Designing a nanobody against a bacterial S24/S26 peptidase domain

The target is a bacterial peptidase S24/S26A/S26B/S26C domain-containing protein.

Target sequence: MGATSERSYAFRMDFLLRKGNPNAMVLMRVAGDSMQPEIMDNDVVLIDQSKKDIIPGKIFAVGFEEAIYLKRIDMIPGKVILKSVNEERYPPISLDAQGDMAEQFRVIGKVIWSGREYR

Starting nanobody, numbered sequentially along the chain: QVQLQESGGGLVQAGGSLRLSCAASGRISNIRSMGWYRQAPGKERELVATIYRSGITLYADSVRGRFTIARDNAKNTVYLQMNSLNPEDTAVYYCNAEIGPPDMVNPRAYWGQGTQVTVSS

Folding the sequences together gives this model.
């Protein structure tokens, strides 16, 4: 649990089992504001890596080479549309669904919880 | 806090070449990647090319083999060499920089104001 986060968080097992597969869950800290106001800079997100089937409107962690992003995803023929909650500052981005770009694109998992610490 | 300045756009005939430049300034110590996106009227903005701090590059299939991204770390500047241009490459090209600690997700993105590239037949 602590290897992927600056701080450790404890969850009740019955909560985790209700949300998904605890053995596939990982905590990650958020560095940017593209998902505000739903997920803010410096929030922590819990990602269930067993849930990779895209559900419109839900937030997923997606990977490109060295970086992981939080996005809503629309699938259309030949393209993947990556969307942010903060659309005024972060316009939708289209990616070709085939070829070298697609080889480096991965769905990591579904965001199932987020937490915010106040200072 | 990060400003991106693009240059090098313009009008070019099909088959020609252009070189775009983008210089980053401001609080630039944690840039993880820089790259180029483009947007034609009525279309979604699409990734063209990205270069990561590690030196790894990523290209859209539509530009692979024709475009080359390169970085000058001393100037925090990224270049896009665009060869064998065709009318389908016509778009506003936006520079992008992503910033954040490497152990955190969803790095913050900054955008330039864009530079027009027009390829005539």
């Amino acid at each position: 649990m602590g290897a992927t986060s600056e701080r450790s968080y404890a969850f009740r097992m019955d909560f985790l089992l209700r949300k998904g597969n605890p053995n596939a869950m990982v905590l990650m800290r958020v560095a940017g504001d593209s998902m505000q106001p739903e997920i803010m800079d410096n929030d922590v997100v819990l990602i269930d890596q067993s849930k990779k089937d895209i559900i419109p409107g839900k937030i997923f962690a997606v990977g490109f080479e060295e970086a992981i992003y939080l996005k809503r995803i629309d699938m259309i023929p030949g393209k993947v549309i990556l969307k942010s909650v903060n659309e005024e500052r972060y316009p939708p981005i289209s990616l070709d669904a085939q070829g070298d770009m697609a080889e480096q694109f991965r769905v990591i998992g579904k965001v199932i919880w987020s937490g915010r610490e106040y200072r | 806090q990060v400003q991106l300045q693009e240059s090098g756009g313009g009008l070019v005939q099909a088959g020609g070449s252009l070189r775009l430049s983008c210089a980053a300034s401001g609080r630039i110590s944690n840039i993880r990647s820089m790259g180029w996106y483009r947007q034609a009227p009525g279309k979604e903005r699409e990734l063209v090319a990205t270069i990561y701090r590690s030196g790894i590059t990523l290209y859209a299939d539509s530009v692979r083999g024709r475009f080359t991204i390169a970085r000058d770390n001393a100037k925090n500047t990224v270049y896009l060499q665009m060869n064998s241009l065709n009318p389908e490459d016509t778009a506003v090209y936006y520079c992008n920089a992503e910033i954040g600690p490497p152990d955190m997700v969803n790095p913050r993105a900054y955008w330039g104001q864009g530079t027009q590239v027009t390829v005539s037949s």

All structures and binding effects described here come from a computer model, not from measurement.

Trial 1 makes the changes Y52M/L58D/E98Y/N106L in the nanobody. In CDR2, Y52 rests on target E65 and L58 on target M101 and Q104. In CDR3, E98 hydrogen bonds to target Y69, and N106 to target S34 and the backbone of I68 and L70. The result is a large predicted loss, with no reliable placement of the binder. Removing two polar side chains and putting a charge against a methionine could each contribute.

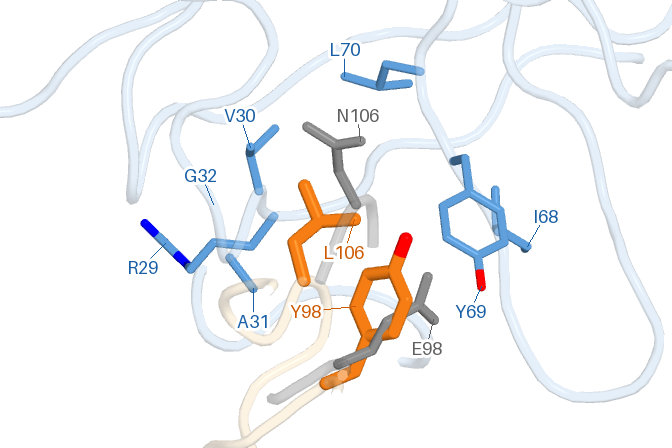
N106L and E98Y overlaid on the earlier pose near target G32, I68, Y69 and L70, with old side chains gray, new ones orange and target residues blue. Throughout, dashed lines are the polar contacts of just the one model drawn; a bond that most other predictions lack is treated as absent in the text.

Trial 2 returns to the starting design with Y52P/E98L/V105A/A109D. Besides the binder's Y52 and E98, this replaces V105, which lies against target M28, V30 and I68, and A109, which touches target Y90. Predicted affinity decreases sharply, and the model cannot settle on a complex. Alanine would fill less of the hydrophobic patch than valine, though any of the four changes may be responsible.

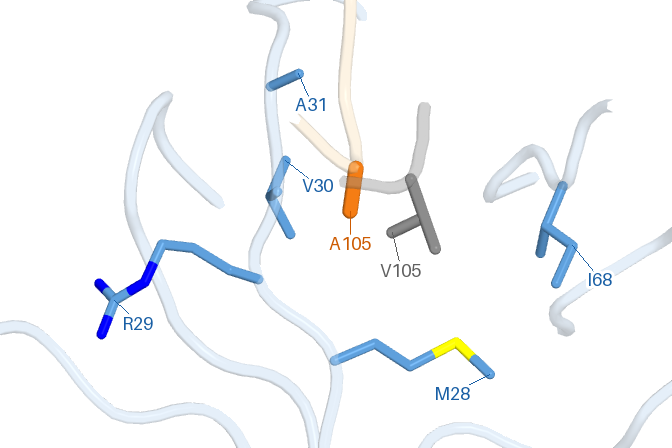
V105A overlaid on the earlier pose beside target M28, V30 and I68.

Trial 3 tests I56R/T57A in CDR2, where I56 leans on target E65 and T57 makes no lasting contact. This variant is more likely to bind, by the model, and becomes the working design. R56 forms a salt bridge with target E65 and a hydrogen bond to target Q104, while A57 stays clear. A long, positive side chain plausibly suits this acidic, polar spot better than isoleucine.

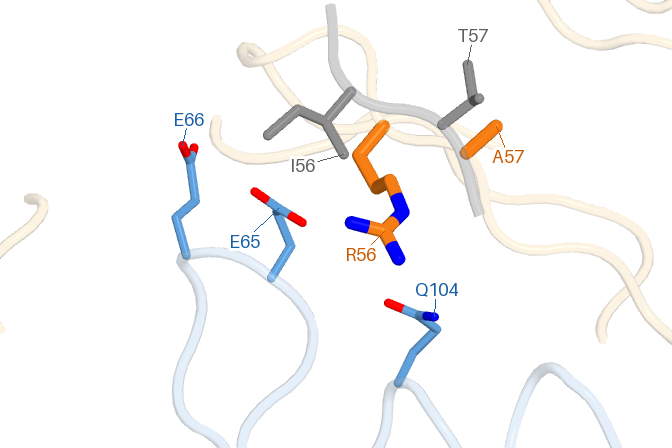
I56R and T57A with target E65, E66 and Q104.

Trial 4 introduces S33T/M104Y/N106G. S33, in CDR1, has no stable partner, M104 lies on target R29 and A31, and the N106 side chain bonds to target S34 and the L70 backbone. The variant is far less likely to bind, by the model, and has no dependable pose. Tyrosine may fit poorly where flexible methionine sat, but its effect cannot be separated from the others.

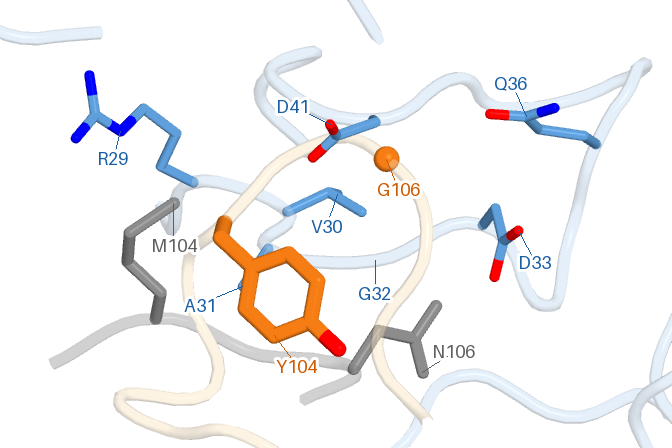
N106G and M104Y overlaid on the earlier pose near target R29, A31, G32 and D33.

Trial 5 pairs L58I/R108Y. L58 now contacts target F64 and Q104, while R108, in CDR3, forms a salt bridge with target D33 but sits near the like-charged target R89. Predicted affinity decreases. I58 keeps the same partners, and Y108 spreads over target A31, G32 and D33 and hydrogen bonds to target D41. The contacts do not clearly explain the loss.

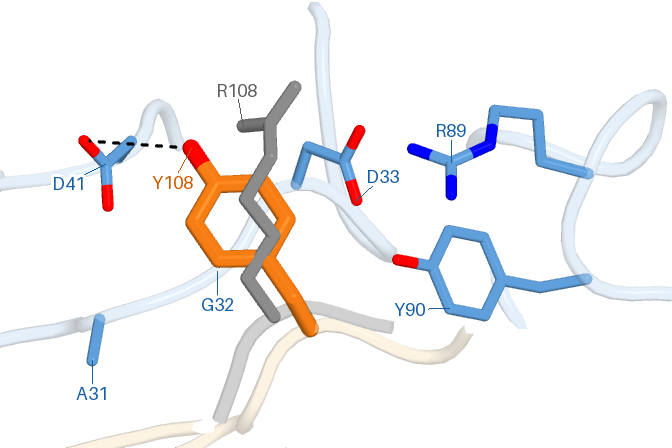
R108Y among target A31, G32, D33, D41 and R89.

Trial 6 applies Y52F/P101L/N106D. Y52 sits against target F64 and E65, P101 grazes target A31, and N106 bonds to the target around S34 and L70. A predicted gain follows, and all three changes enter the working design. F52 still touches target E65, L101 has no persistent contact, and the binder's R32 now bonds to target Y69. D106 keeps the asparagine's hydrogen bonds and adds one to the target S34 backbone, perhaps because a carboxylate is a good acceptor for backbone amides.

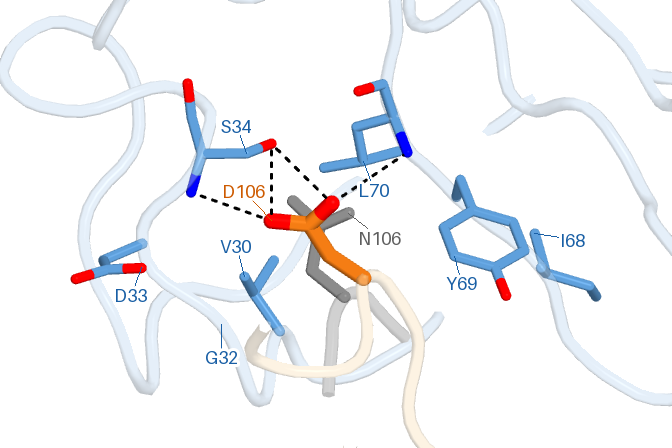
N106D with target G32, S34, I68 and L70.

Trial 7 combines F52V/L58G/Y59I/D106G. F52 touches target E65, L58 covers target F64 and Q104, Y59 brushes target M101, and D106 bonds to target S34 and L70. The model predicts a large loss and finds no convincing complex. All four side chains shrink, which may strip too much surface from CDR2 and CDR3 at once.

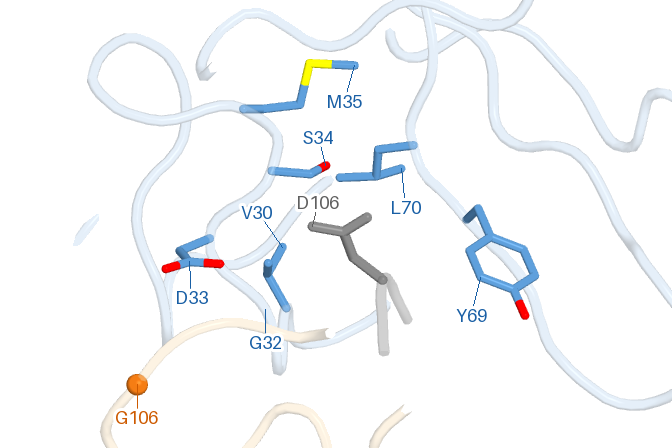
D106G overlaid on the earlier pose near target G32, S34 and L70.

Trial 8 makes R32N/G100T/D106G/R108Y. R32, in CDR1, contacts target A67 and Y69, and G100 has no regular partner. D106 holds its hydrogen bonds around target S34, and R108 pairs with target D33 and D41. Predicted affinity increases, and this becomes the working design.

The binder shifts on the target. N32 keeps the bond to target Y69, T100 reaches target A67, and G106 retains a backbone bond to target I68. Y108 lies on target A31 and G32 and bonds to target D41, while the framework trades contact with target I93 for more with P91. Glycine 106 and tyrosine 108 each appeared in losing variants, so their value probably depends on the accompanying changes and the new pose.

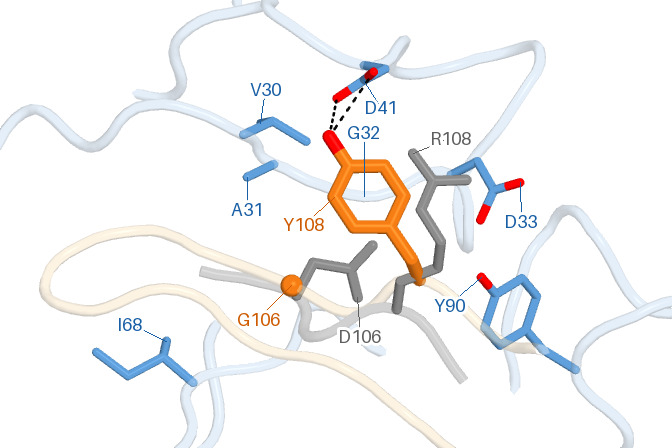
D106G and R108Y with target A31, G32, D33, D41 and I68.

Trial 9 tries F52M/E98G/Y108F. F52 now rests on target F64, E98 only skims target Y69 and Y90, and Y108 bonds to target D41. Predicted affinity falls steeply, leaving no trustworthy pose. Phenylalanine lacks the hydroxyl needed for that bond, and the loss of the ring at 52 or a looser CDR3 could add to the cost.

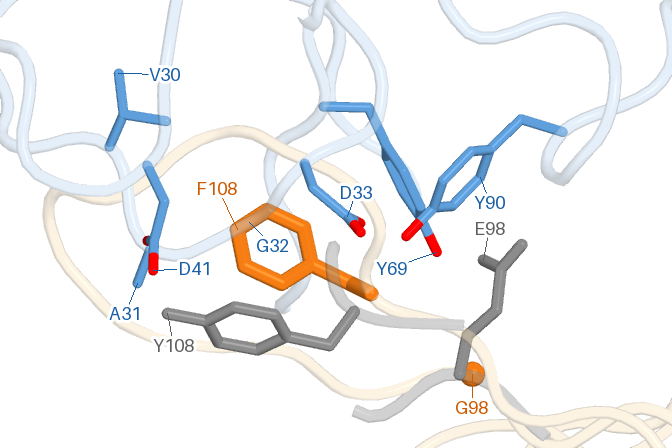
Y108F and E98G overlaid on the earlier pose near target D41, Y69 and Y90.

Trial 10 examines S33T/D103G. S33 is still without a firm contact, and D103, in CDR3, touches target A3. Predicted affinity is essentially unchanged, so the working design stays. T33 just reaches target Y69 and G103 just reaches target M28. Both positions appear peripheral, which also makes S33T an unlikely cause of the loss in trial 4.

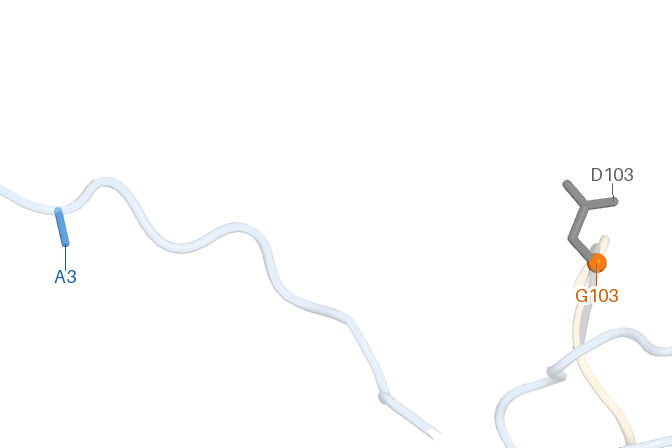
D103G beside target A3.

Trial 11 makes A57T/L58I/Y108R. A57 is only just in reach of target M101, L58 lies against target L95 and M101, and Y108 covers target A31, G32 and D41. The outcome is a large predicted loss. T57 has no contact, and I58 moves to target F64. R108 forms a salt bridge with target D41 but no longer covers A31 and G32, and the binder's P107 loses its backbone bond to target D33. Charge pairing seemingly cannot replace the close fit of these loops.

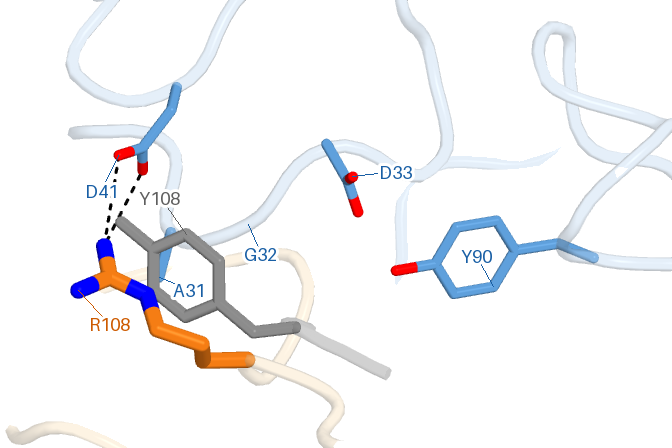
Y108R with target A31, G32, D33 and D41.

Trial 12 tests V105L/G106T. V105 nestles against target M28, I68, Y69 and L70, with backbone bonds to target R29 and A31, and G106 bonds to the target I68 backbone. The model predicts about the same affinity, and neither change is kept. L105 reaches target I47 but gives up the bond to A31, while T106 bonds to the target A31 backbone and touches Y69. Gains and losses appear to cancel.

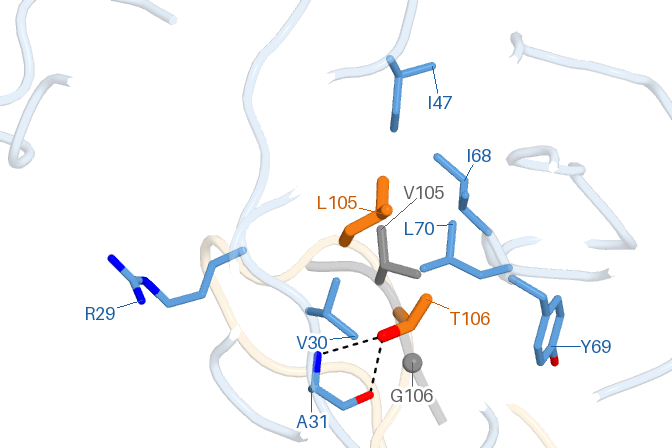
V105L and G106T among target A31, I47, I68, Y69 and L70.

Trial 13 turns to S54N/R56L in CDR2. S54 hydrogen bonds to target E65, and R56 in this pose lies along target F64 and Q104. The variant is less likely to bind, by the model. N54 bonds to target E65 through its backbone, L56 contacts target M101 and Q104, and the binder's N32 loses its bond to target Y69. The pair may seat CDR2 less well and disturb the neighboring loop.

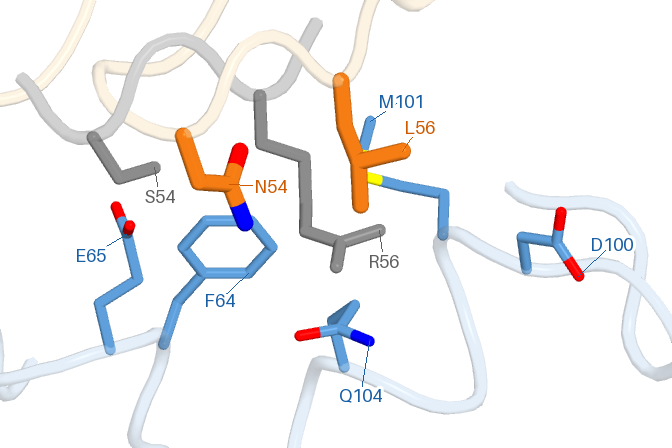
R56L and S54N with target F64, E65, M101 and Q104.

Trial 14 introduces R56K/E98K/A109T. R56 contacts target F64 and Q104, E98 lightly touches target Y69 and Y90, and A109 sits on target Y90 with backbone bonds to R89 and Y90. Predicted affinity decreases greatly. The pose shifts as K98 pairs with target E65. K56 makes only glancing contacts, T109 loses the backbone bonds, and the binder's N32 and S54 lose their hydrogen bonds. The new salt bridge may draw the binder out of a better arrangement.

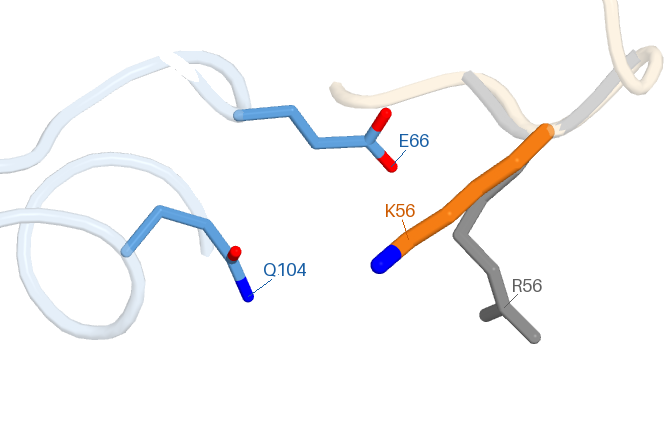
R56K near target E66 and Q104, with the old binder overlaid on the new pose.

Trial 15 combines L58I/L101I/Y108R/Y110Q. L58 touches target L95 and M101, L101 touches target A31, Y108 bonds to target D41, and Y110 grazes target R89. This gives a predicted loss. I58 adds target I93 and R108 pairs with target D41, but I101 and Q110 make little or no contact, and the binder's P107 lets go of target D33 and Y90. As in trial 11, arginine at 108 accompanies a loosened P107, which may account for the decline.

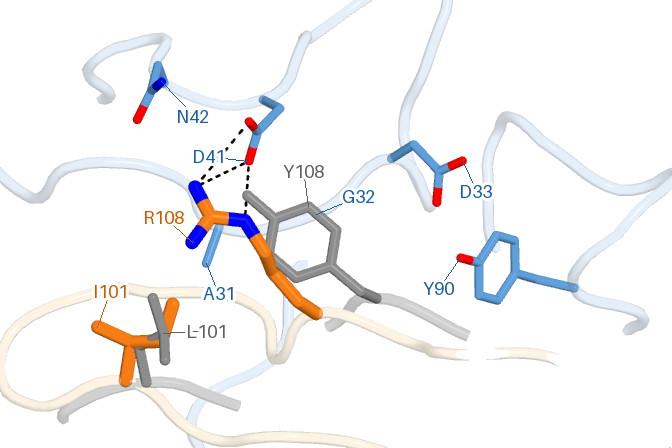
Y108R and L101I with target A31, G32, D41 and Y90.

Trial 16 applies N32D/F52T/R56W/A109R. N32 bonds to target Y69, F52 and R56 both contact target F64, and A109 rests on target Y90. Predicted affinity drops. D32 touches target A67 but loses the Y69 bond, T52 turns to target E65, and W56 covers target F64, D100 and Q104. R109 keeps its backbone bonds, yet the binder's framework residues R45 and W111 leave target P91. These lost contacts may outweigh the new ones.

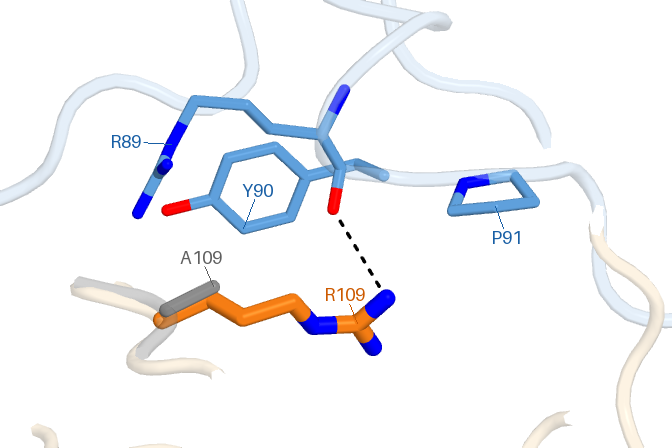
A109R beside target R89, Y90 and P91.

Trial 17 makes S54G/L58M/G106L/A109D. S54 bonds to target E65, L58 lies on target L95 and M101, G106 bonds to the target I68 backbone, and A109 meets target Y90. The variant is much less likely to bind, by the model, and its placement is uncertain. Leucine may crowd the backbone at 106, and aspartate may be ill suited to lying against a tyrosine ring.

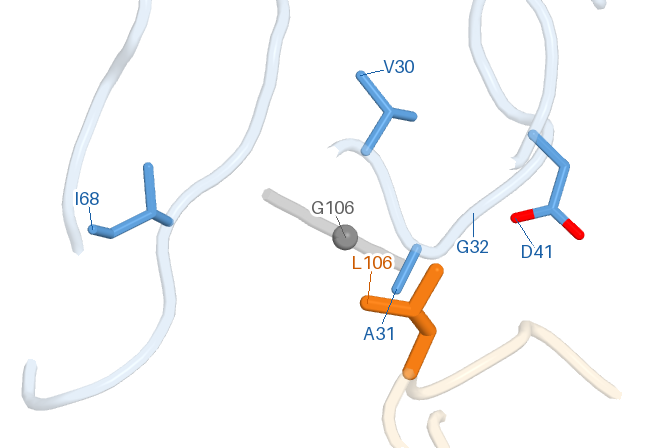
G106L overlaid on the earlier pose near target A31, G32 and I68.

Trial 18 tries F52M/R56K/G106H/Y108E. F52 and R56 flank target F64, G106 adjoins target I68, and Y108 bonds to target D41. A large predicted loss results, without a credible complex. Glutamate at 108 would face the acidic target D33 and D41, and histidine may be too bulky at 106, though neither is tested alone.

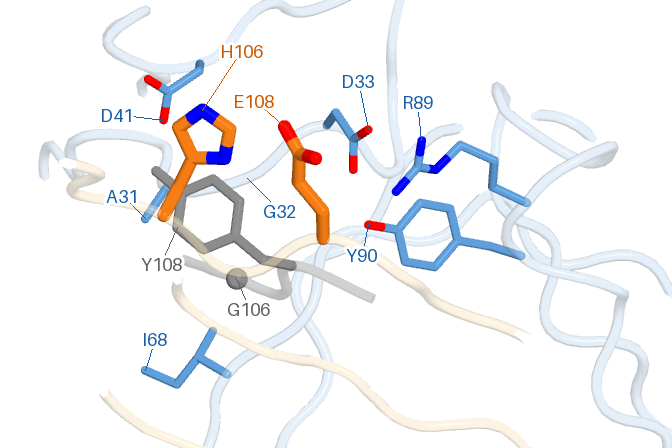
Y108E and G106H overlaid on the earlier pose near target D33, D41 and I68.

The best design overall is the one from trial 8, carrying R32N/Y52F/I56R/T57A/G100T/P101L/N106G/R108Y relative to the start. Its predicted affinity is far higher, and the model is confident of its interface.

Final sequence: QVQLQESGGGLVQAGGSLRLSCAASGRISNINSMGWYRQAPGKERELVATIFRSGRALYADSVRGRFTIARDNAKNTVYLQMNSLNPEDTAVYYCNAEITLPDMVGPYAYWGQGTQVTVSS

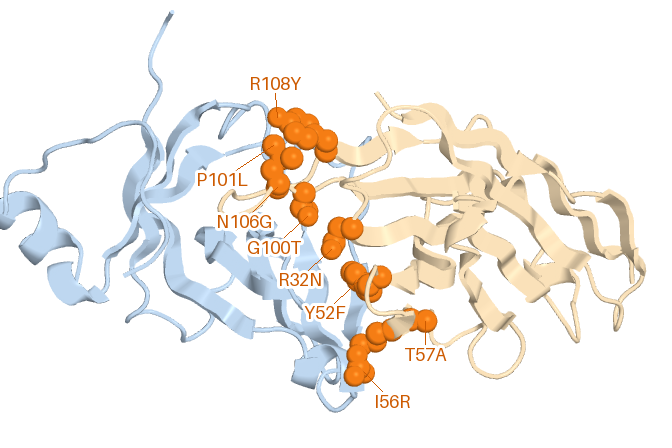
The final complex, with the target pale blue, the binder pale orange and side chains that differ from the start as orange spheres.

The predictions favor a binder whose CDR3, from 104 to 109, fits closely against the target and bonds to its backbone at R29, A31, D33, I68, R89 and Y90. Binder position 105 suits valine or leucine against target M28, I68 and L70. Position 106 accepts glycine or a small polar residue, depending on its neighbors. In the final pose, position 108 favors tyrosine, with its ring over target A31 and G32 and its hydroxyl at D41, and 109 favors alanine against target Y90.

In CDR2, the model prefers an aromatic ring at 52 and arginine at 56 beside target F64, serine at 54 for target E65, and leucine at 58 against target L95 and M101. The binder's N32 supplies a hydrogen bond to target Y69, and its framework covers target P91, while binder positions 33 and 103 appear tolerant.

Since changes always came in groups, the cautions rest on recurring patterns. The predictions disfavor leucine or histidine at binder position 106, nonaromatic residues at 52, replacement of L58, E98 or A109, and giving up a close fit for an added salt bridge.